# Editing a nanobody against a TnsA endonuclease N-terminal domain protein

A tryptophan on a helix lay at the heart of this binding site. It belonged to the target, a TnsA endonuclease N-terminal domain-containing protein from Aeromonas, and the binder was a 123-residue nanobody. All structures and binding outcomes here came from computation, not measurement.

Target sequence: MKQKMVKQPIITDAEIAKTERYNRDIQAWGYRPWVTVRQSHTHGQGQIVYSHKTKREHHLLSRGERRPFFYFEHDPTVIDILEQYPLPLHKTLEIAASLNIVHPGNYKERGNHGGRIPAKTMTQDFFSVEAIR

Starting nanobody: QVQLQESGGGLVQAGDSLRLSCAASGRNVSRYGMGWFRQAPGKEREFVAASAKYNRYADSVKGRFTISRNNAKNTVYLQMNSLKPEDTAVYYCVARLMDDYGYPSPDDADTYWGQGTQVTVSS

Folding the sequences together gives this model.
Amino acid sequence: MKQKMVKQPIITDAEIAKTERYNRDIQAWGYRPWVTVRQSHTHGQGQIVYSHKTKREHHLLSRGERRPFFYFEHDPTVIDILEQYPLPLHKTLEIAASLNIVHPGNYKERGNHGGRIPAKTMTQDFFSVEAIR
Amino acid sequence: QVQLQESGGGLVQAGDSLRLSCAASGRNVSRYGMGWFRQAPGKEREFVAASAKYNRYADSVKGRFTISRNNAKNTVYLQMNSLKPEDTAVYYCVARLMDDYGYPSPDDADTYWGQGTQVTVSS
Repeated sequence: MKQKMVKQPIITDAEIAKTERYNRDIQAWGYRPWVTVRQSHTHGQGQIVYSHKTKREHHLLSRGERRPFFYFEHDPTVIDILEQYPLPLHKTLEIAASLNIVHPGNYKERGNHGGRIPAKTMTQDFFSVEAIR
Repeated sequence: QVQLQESGGGLVQAGDSLRLSCAASGRNVSRYGMGWFRQAPGKEREFVAASAKYNRYADSVKGRFTISRNNAKNTVYLQMNSLKPEDTAVYYCVARLMDDYGYPSPDDADTYWGQGTQVTVSS
């Protein structure tokens, strides 16, 4: 039985530039989530929560993120909490292709790229940094 | 809209100190993070130091370089001590609009760059 291969979205110059700006920002100015509460249009479900561990405010995009956040906050092995952590776009596209599933894309921009769909950077809700001994 | 002018670069010997200055004009930069990047010939521009909510330093300069600000003069400084030949580069001042929480503003992604000042450290 043949399985049809799904068509994947493309990596655009705009997304590359956004990633480069993000990397410069976090290097110079400190961690920020890929998407903030203001940018995410959470419809009132988003929260900004201060961490005494990280000494900064964290953007939680849904109520479901609050419990994992507090587990990290109180875990003595955790030294940093990186919410809305961006995943490498080349790797997520590679994984989606290997699984024959459609990678997330921005379908509103199809006509702007010759009928191709721009790939959208995926995020992980949290990436916790642990102390190294 | 923000214009940045670096000064204080020059030729020095290894082990010497230099102090770079960056004067901002066009706007009051109290809502901006200010910092320094550098670029050696044939290499990518790299982060050196920044002053915003916190002062930050690249690992290669930590302990040797100190960033400071004078908001009344709209100026940021980079004190560079114990200079090494690998510090040779064009040093660029940068300014970045910050949000109310002290992080880069998502509403204005512009980074303002100065024209650069050459620092050369001979062995």

Numbering runs sequentially along each chain rather than by an antibody scheme. At the start, target W29 was surrounded by binder A50, A52 and R56 from CDR2 and V94, R96, M98 and P104 from CDR3. Each mutant was made from the best design so far, called the template, and compared with it.

## G to S at position 35, Y to F at position 54

G35 in CDR1 grazed target W29, and Y54 in CDR2 hydrogen-bonded to the backbone of target K55. In the computational screen, the pair was predicted to leave binding about unchanged and was not kept.

S35 rested against W29, while F54 had no lasting contact. A gain and a loss may have cancelled, or both may have mattered little.

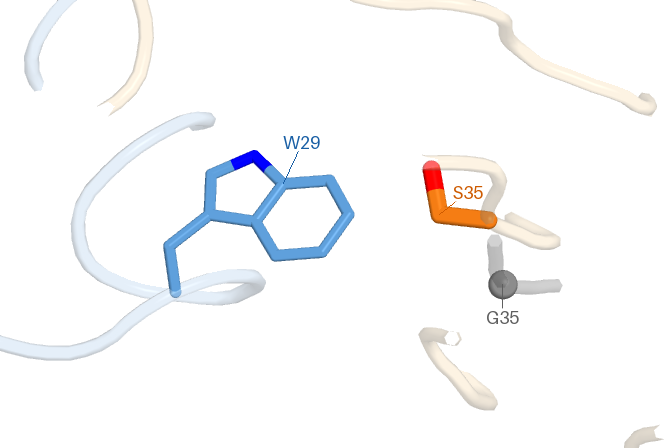
G to S at position 35 beside target W29, with the old side chain gray, the new one orange and the target blue. Dashes in these pictures mark polar contacts in a single prediction; the description keeps to bonds found in a majority of the models.

## G to H at position 33

G33 in CDR1 lay just within reach of target W29. The binder bearing histidine there was predicted to underperform the template.

H33 pressed against W29, but binder M98 lost its contact with that ring. Although contacts appeared elsewhere, the added side chain probably disturbed more useful packing.

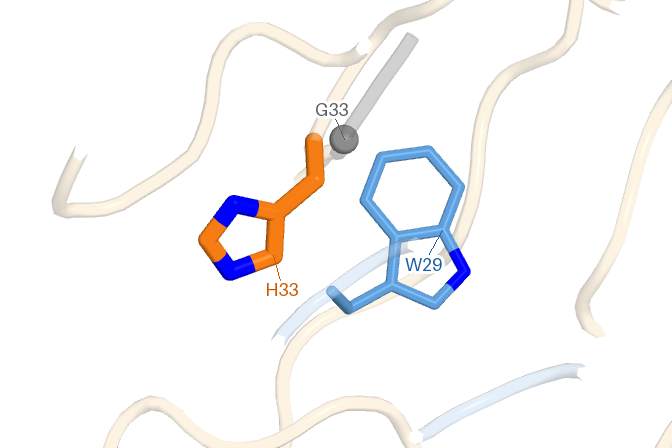
G to H at position 33, with target W29.

## Y to F at position 101

Y101 in CDR3 lay against target I48 and E57. Removing its hydroxyl amounted to a neutral change in predicted binding, and the template stayed.

F101 kept the contact with I48 but not E57, suggesting that the hydroxyl contributed little in this template.

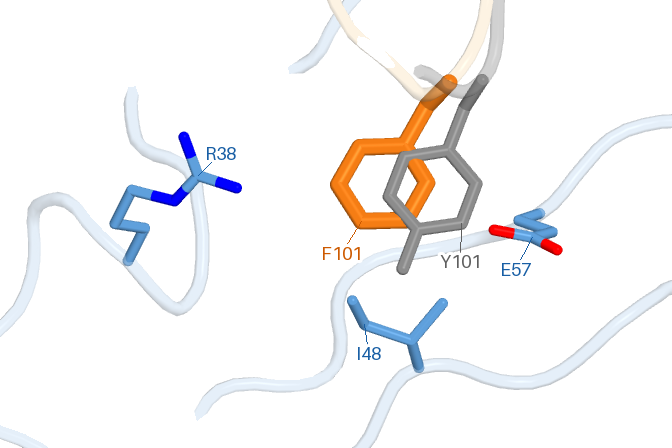
Y to F at position 101, with target R38, I48 and E57.

## Y to G at position 54, Y to P at position 101

Y54 bonded to the backbone of target K55, and Y101 touched target I48 and E57. The computed effect of replacing both was neutral for binding, and neither edit was adopted.

G54 made no stable contact, P101 touched E57, and binder D108 met target R21. Neither ring seemed essential at this stage, though the edits could have offset each other.

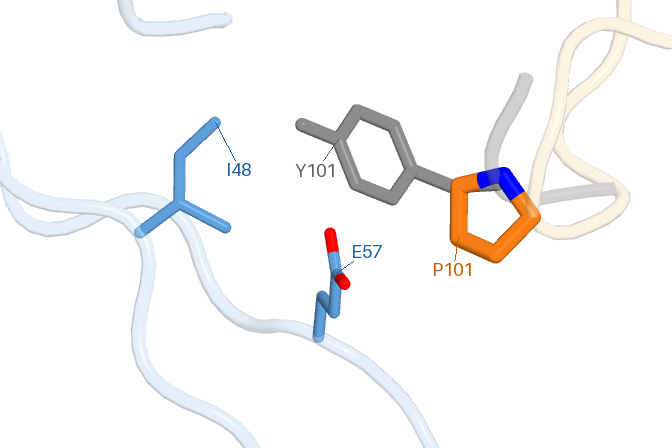
Y to P at position 101, with target I48 and E57.

## D to E at position 100, P to T at position 106

In CDR3, D100 had no regular partner, and P106 rested on target Q39. Together, the edits were predicted to strengthen binding, and this mutant became the template.

E100 formed a salt bridge with target R38, and T106 hydrogen-bonded to Q39. Binder K53 also paired with target E57, and binder Y101 gained target T36 and H59. Glutamate's longer reach and threonine's hydroxyl were both plausible contributors, but neither was tested alone.

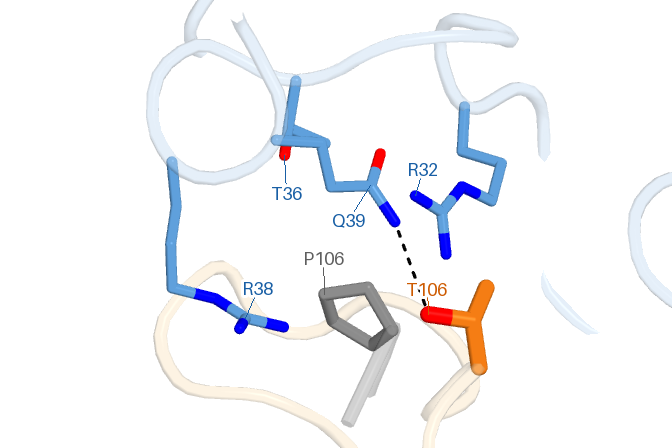
P to T at position 106, with target R32, T36, R38 and Q39.

## G to L at position 33, P to N at position 104

G33 skimmed target W29, while P104 in CDR3 lay against target D25 and W29 and made a backbone hydrogen bond to target R32. The binder bearing both edits fell far below the template in predicted binding.

The complex could not be modelled reliably, so there were no contacts to interpret. Crowding near W29 and loss of proline's rigidity were both possible causes.

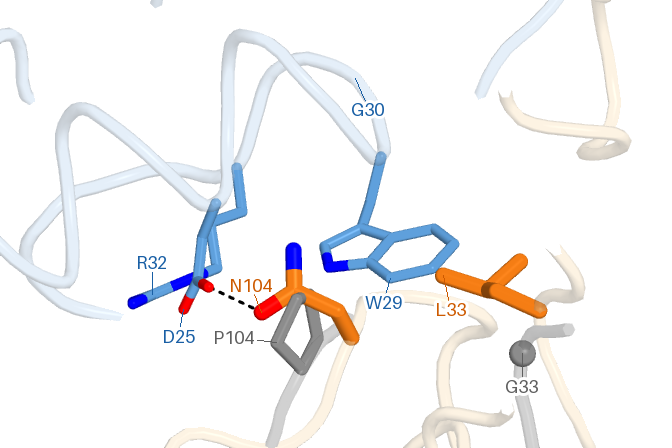
P to N at position 104 and G to L at position 33, with target D25, W29, G30 and R32.

## Y to N at position 101

In this template, Y101 nestled among target T36, R38, I48 and H59. The predicted result for asparagine was a setback.

N101 hydrogen-bonded to target E57, but binder K53 lost its salt bridge to that residue, and binder Y103 left target P33 and T36. A small polar group apparently could not replace the broader packing that tyrosine had now acquired.

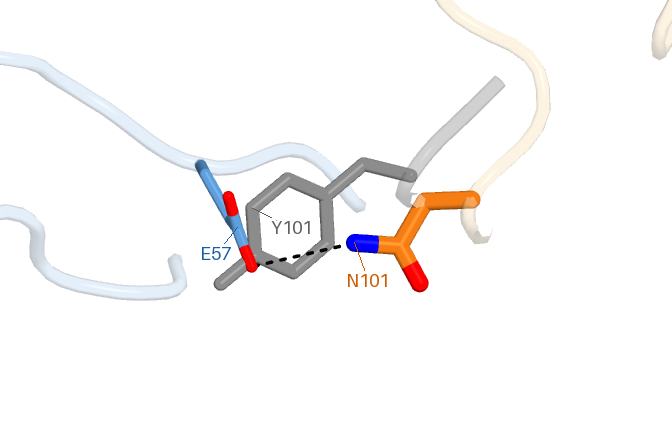
Y to N at position 101 near target E57, with the old binder laid onto the new pose.

## G to A at position 33

G33 made only glancing contact with target W29, and alanine added a single methyl group. The modelled effect on binding was unfavorable.

A33 touched W29, and binder M98 again lost that contact. Binder T106 also lost its bond to target Q39, though binder D108 gained a salt bridge with target R21. Even a methyl seemed too much here.

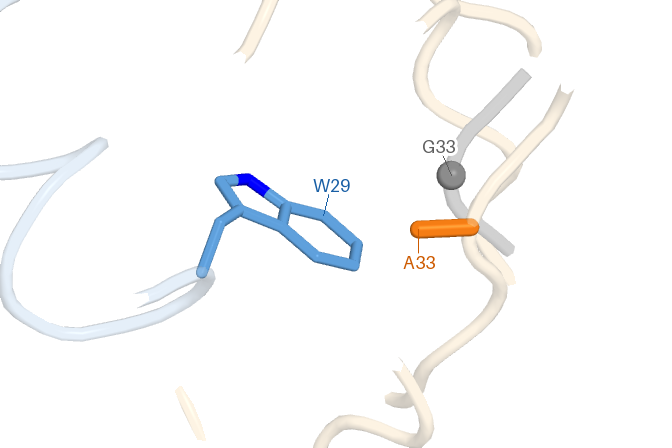
G to A at position 33, with target W29.

## Y to G at position 101, P to I at position 104

Y101 contacted target T36, R38, I48 and H59, and P104 engaged target D25, W29 and R32. The screen predicted that these edits would greatly weaken binding.

G101 bonded backbone to backbone with target E57, and I104 lay against proline's former partners. Binder Y103 found new contacts, but the salt bridges from binder K53 and E100 vanished, as did M98's packing against target W29. Adding a glycine and removing a proline probably reshaped CDR3, although their shares could not be separated.

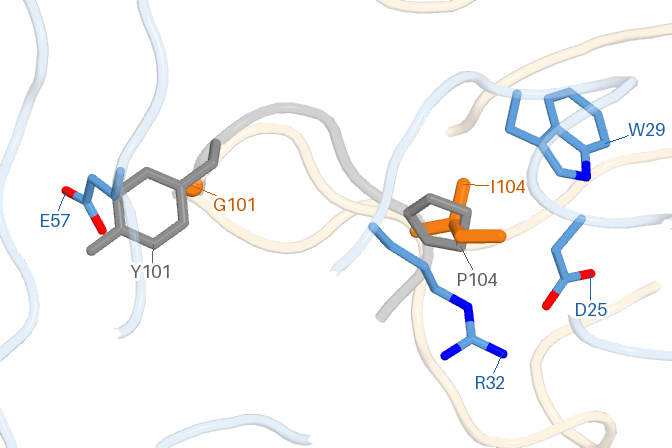
Y to G at position 101 and P to I at position 104 near target D25, W29, R32 and E57, with the old binder laid onto the new pose.

## G to F at position 33

An aromatic ring replaced the glycine at the edge of target W29. The resulting binder underperformed the template in the predictions.

F33 lay against W29, while binder M98 lost the tryptophan and binder K53 lost target E57. As with histidine and alanine, direct contact with W29 seemed to come at the expense of a better arrangement.

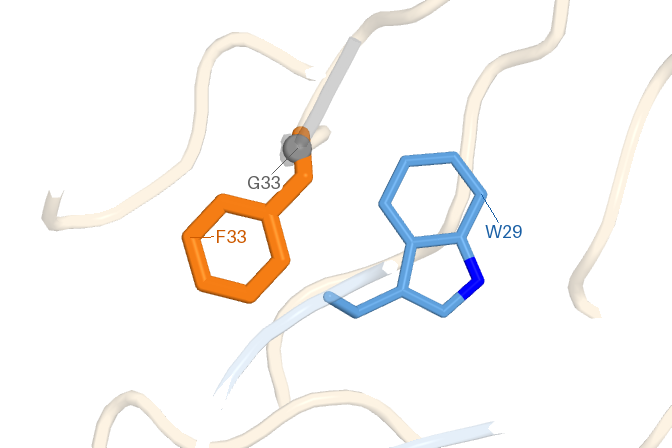
G to F at position 33 near target W29, with the old binder laid onto the new pose.

## A to L at position 52

A52 in CDR2 also sat against target W29. The computed verdict on leucine was a neutral change, so alanine stayed.

L52 touched the same ring, and no other contacts changed. This side of the tryptophan apparently had room for bulk without rewarding it.

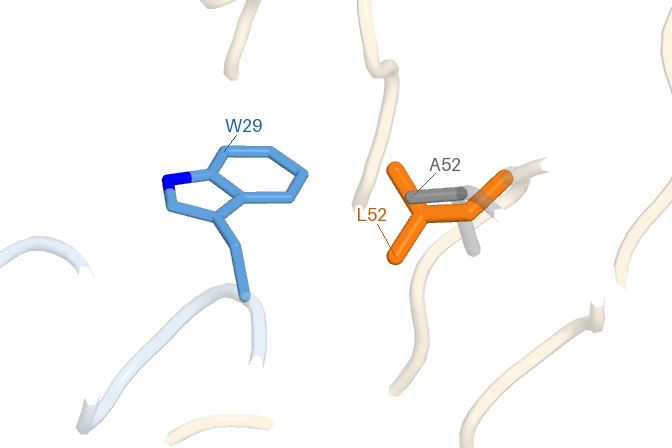
A to L at position 52, with target W29.

## Y to W at position 101

Y101 filled the patch formed by target T36, R38, I48 and H59. The predicted effect of enlarging its ring was unfavorable for binding.

W101 lay against target E57 instead, and binder K53 lost its salt bridge there. Binder R96 also came near target R32, another positive charge. The indole was probably too large for the spot that tyrosine occupied.

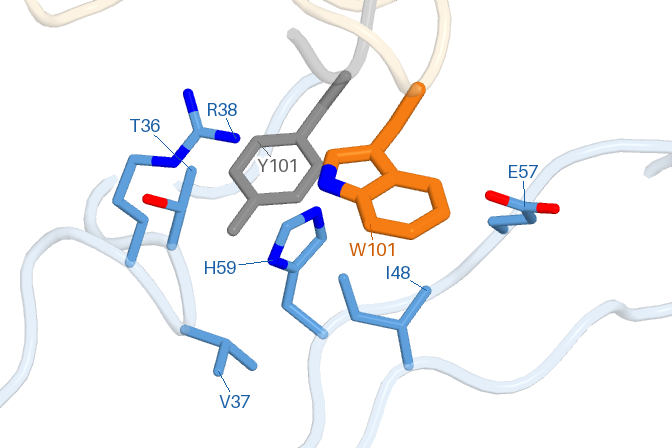
Y to W at position 101, with target T36, V37, R38, I48, E57 and H59.

## Y to G at position 54, D to E at position 99

Y54 bonded to the backbone of target K55 and leaned on target R56, while D99 in CDR3 brushed target R32. The combination was predicted to weaken binding.

Neither new residue held a contact, and binder Y101 lost target T36, R38 and H59. Glycine at position 54 had been tolerated in another pair on the earlier template, so either edit, or the combination, could have been responsible.

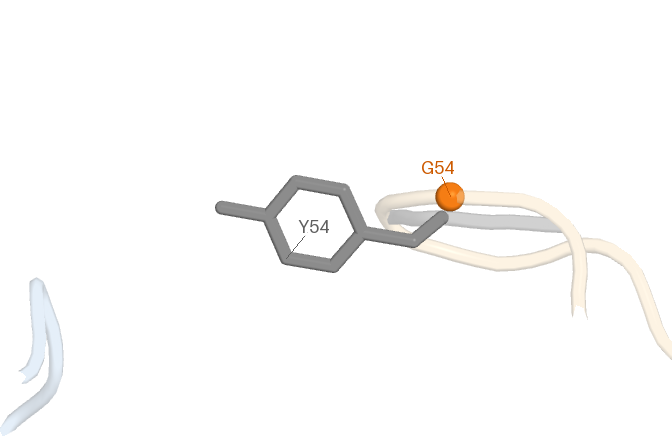
Y to G at position 54, with the old binder laid onto the new pose and no target residue close enough to draw.

## D to E at position 107

D107 in CDR3 formed a salt bridge with target R38. The binder bearing glutamate was predicted to outperform the template and took its place.

E107 had no persistent target contact in this model, and nothing was gained elsewhere. The contacts did not explain the improvement.

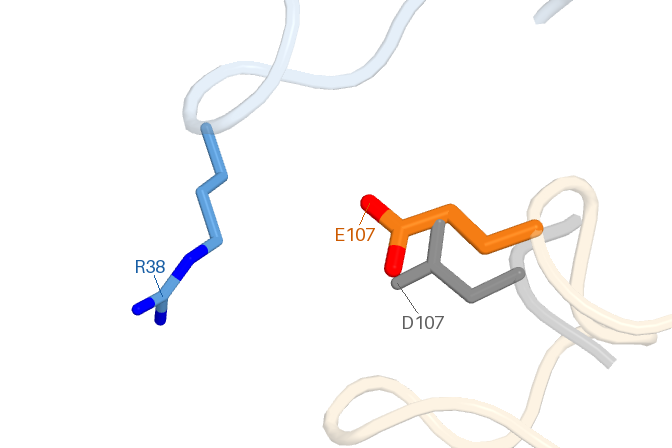
D to E at position 107, with target R38.

## T to L at position 106

T106 hydrogen-bonded to target Q39. Leucine brought an improvement in predicted binding and was carried into the template.

L106 settled against target K18, Y22 and W34, with a backbone hydrogen bond to target R21. Binder Y54 gained a hydrogen bond to the backbone of target E57, and binder Y103 gained one to target H59. Two aromatic rings and a lysine's carbon chain offer a greasy surface, and covering it was probably worth more than the bond to Q39.

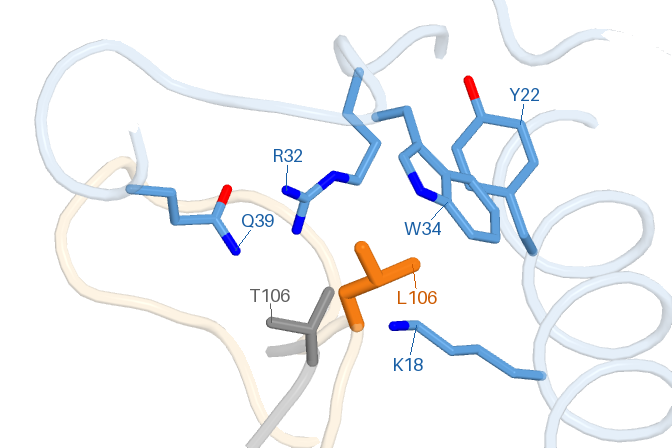
T to L at position 106, with target K18, Y22, R32, W34 and Q39.

## A to L at position 52, R to M at position 56

A52 touched target W29. Binder R56 in CDR2 hydrogen-bonded to the backbone of target Q27 and A28 and lay across W29 and G30. The computed effect of the pair was unfavorable for binding.

L52 still met W29, but M56 only skimmed the target, and binder Y54 lost its bond to target E57. Leucine alone had been neutral on an earlier template, so the likelier cause was methionine, whose side chain cannot donate arginine's hydrogen bonds.

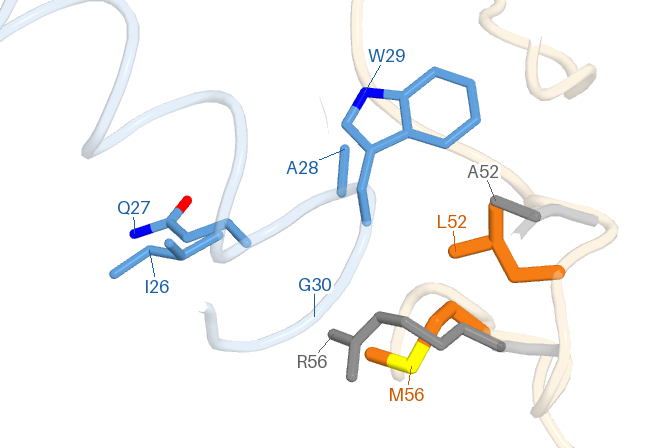
R to M at position 56 and A to L at position 52, with target I26, Q27, A28, W29 and G30.

## A to L at position 52, L to F at position 106

A52 bordered target W29, and L106 covered target K18, Y22 and W34. In the screen, these edits were predicted to weaken binding.

Both new residues kept those partners, and F106 added target R32, but binder Y54 lost target R56 and E57. Phenylalanine may have fitted less well than leucine. However, the bond to E57 disappeared in both mutants of this template that carried L52, so that edit may have contributed.

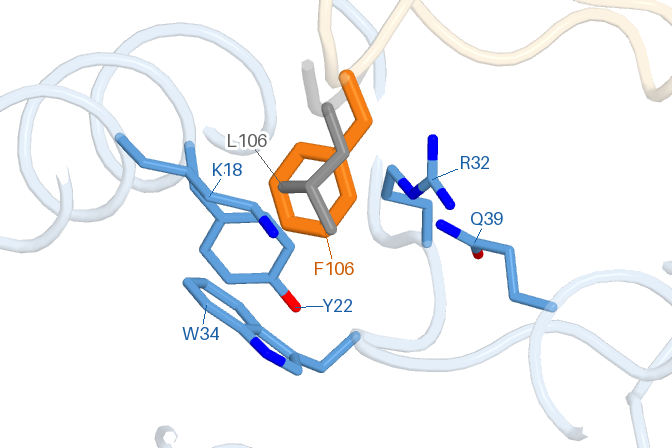
L to F at position 106, with target K18, Y22, R32, W34 and Q39.

## The final design

The best design carried D to E at position 100, P to L at position 106 (by way of threonine) and D to E at position 107. Its predicted binding was far better than that of the start. In its confidently modelled interface, binder E107 paired with target K18, a salt bridge not seen when that edit was first made.

Final sequence: QVQLQESGGGLVQAGDSLRLSCAASGRNVSRYGMGWFRQAPGKEREFVAASAKYNRYADSVKGRFTISRNNAKNTVYLQMNSLKPEDTAVYYCVARLMDEYGYPSLEDADTYWGQGTQVTVSS

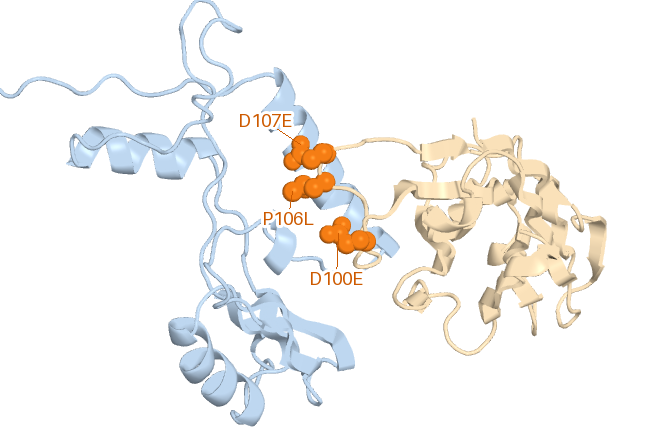
The final complex, with the target pale blue, the binder pale orange and the side chains that differ from the start as orange spheres.

## What this target wants from a binder

The predictions favored preserving the enclosure around target W29, formed by binder A50, A52, R56, V94, R96, M98 and P104, with framework F37 and F47 against target A28. Position 33 was best left as glycine, and position 56 appeared to need arginine's hydrogen bonds.

Around that core, they favored leucine at binder position 106 for the patch of target K18, Y22 and W34, and tyrosine at position 101 once it had settled among target T36, R38, I48 and H59. Complementary charges completed the modelled interface: binder D99, E100 and E107 faced target R32, R38 and K18, while binder K53 and R96 faced target E57 and D25.

The predictions argued against every side chain tried at position 33, and against asparagine or tryptophan at position 101. Extra bulk at position 52 brought no benefit. Both of the largest predicted losses involved replacing binder P104, each time alongside another edit, so keeping that proline was the cautious choice.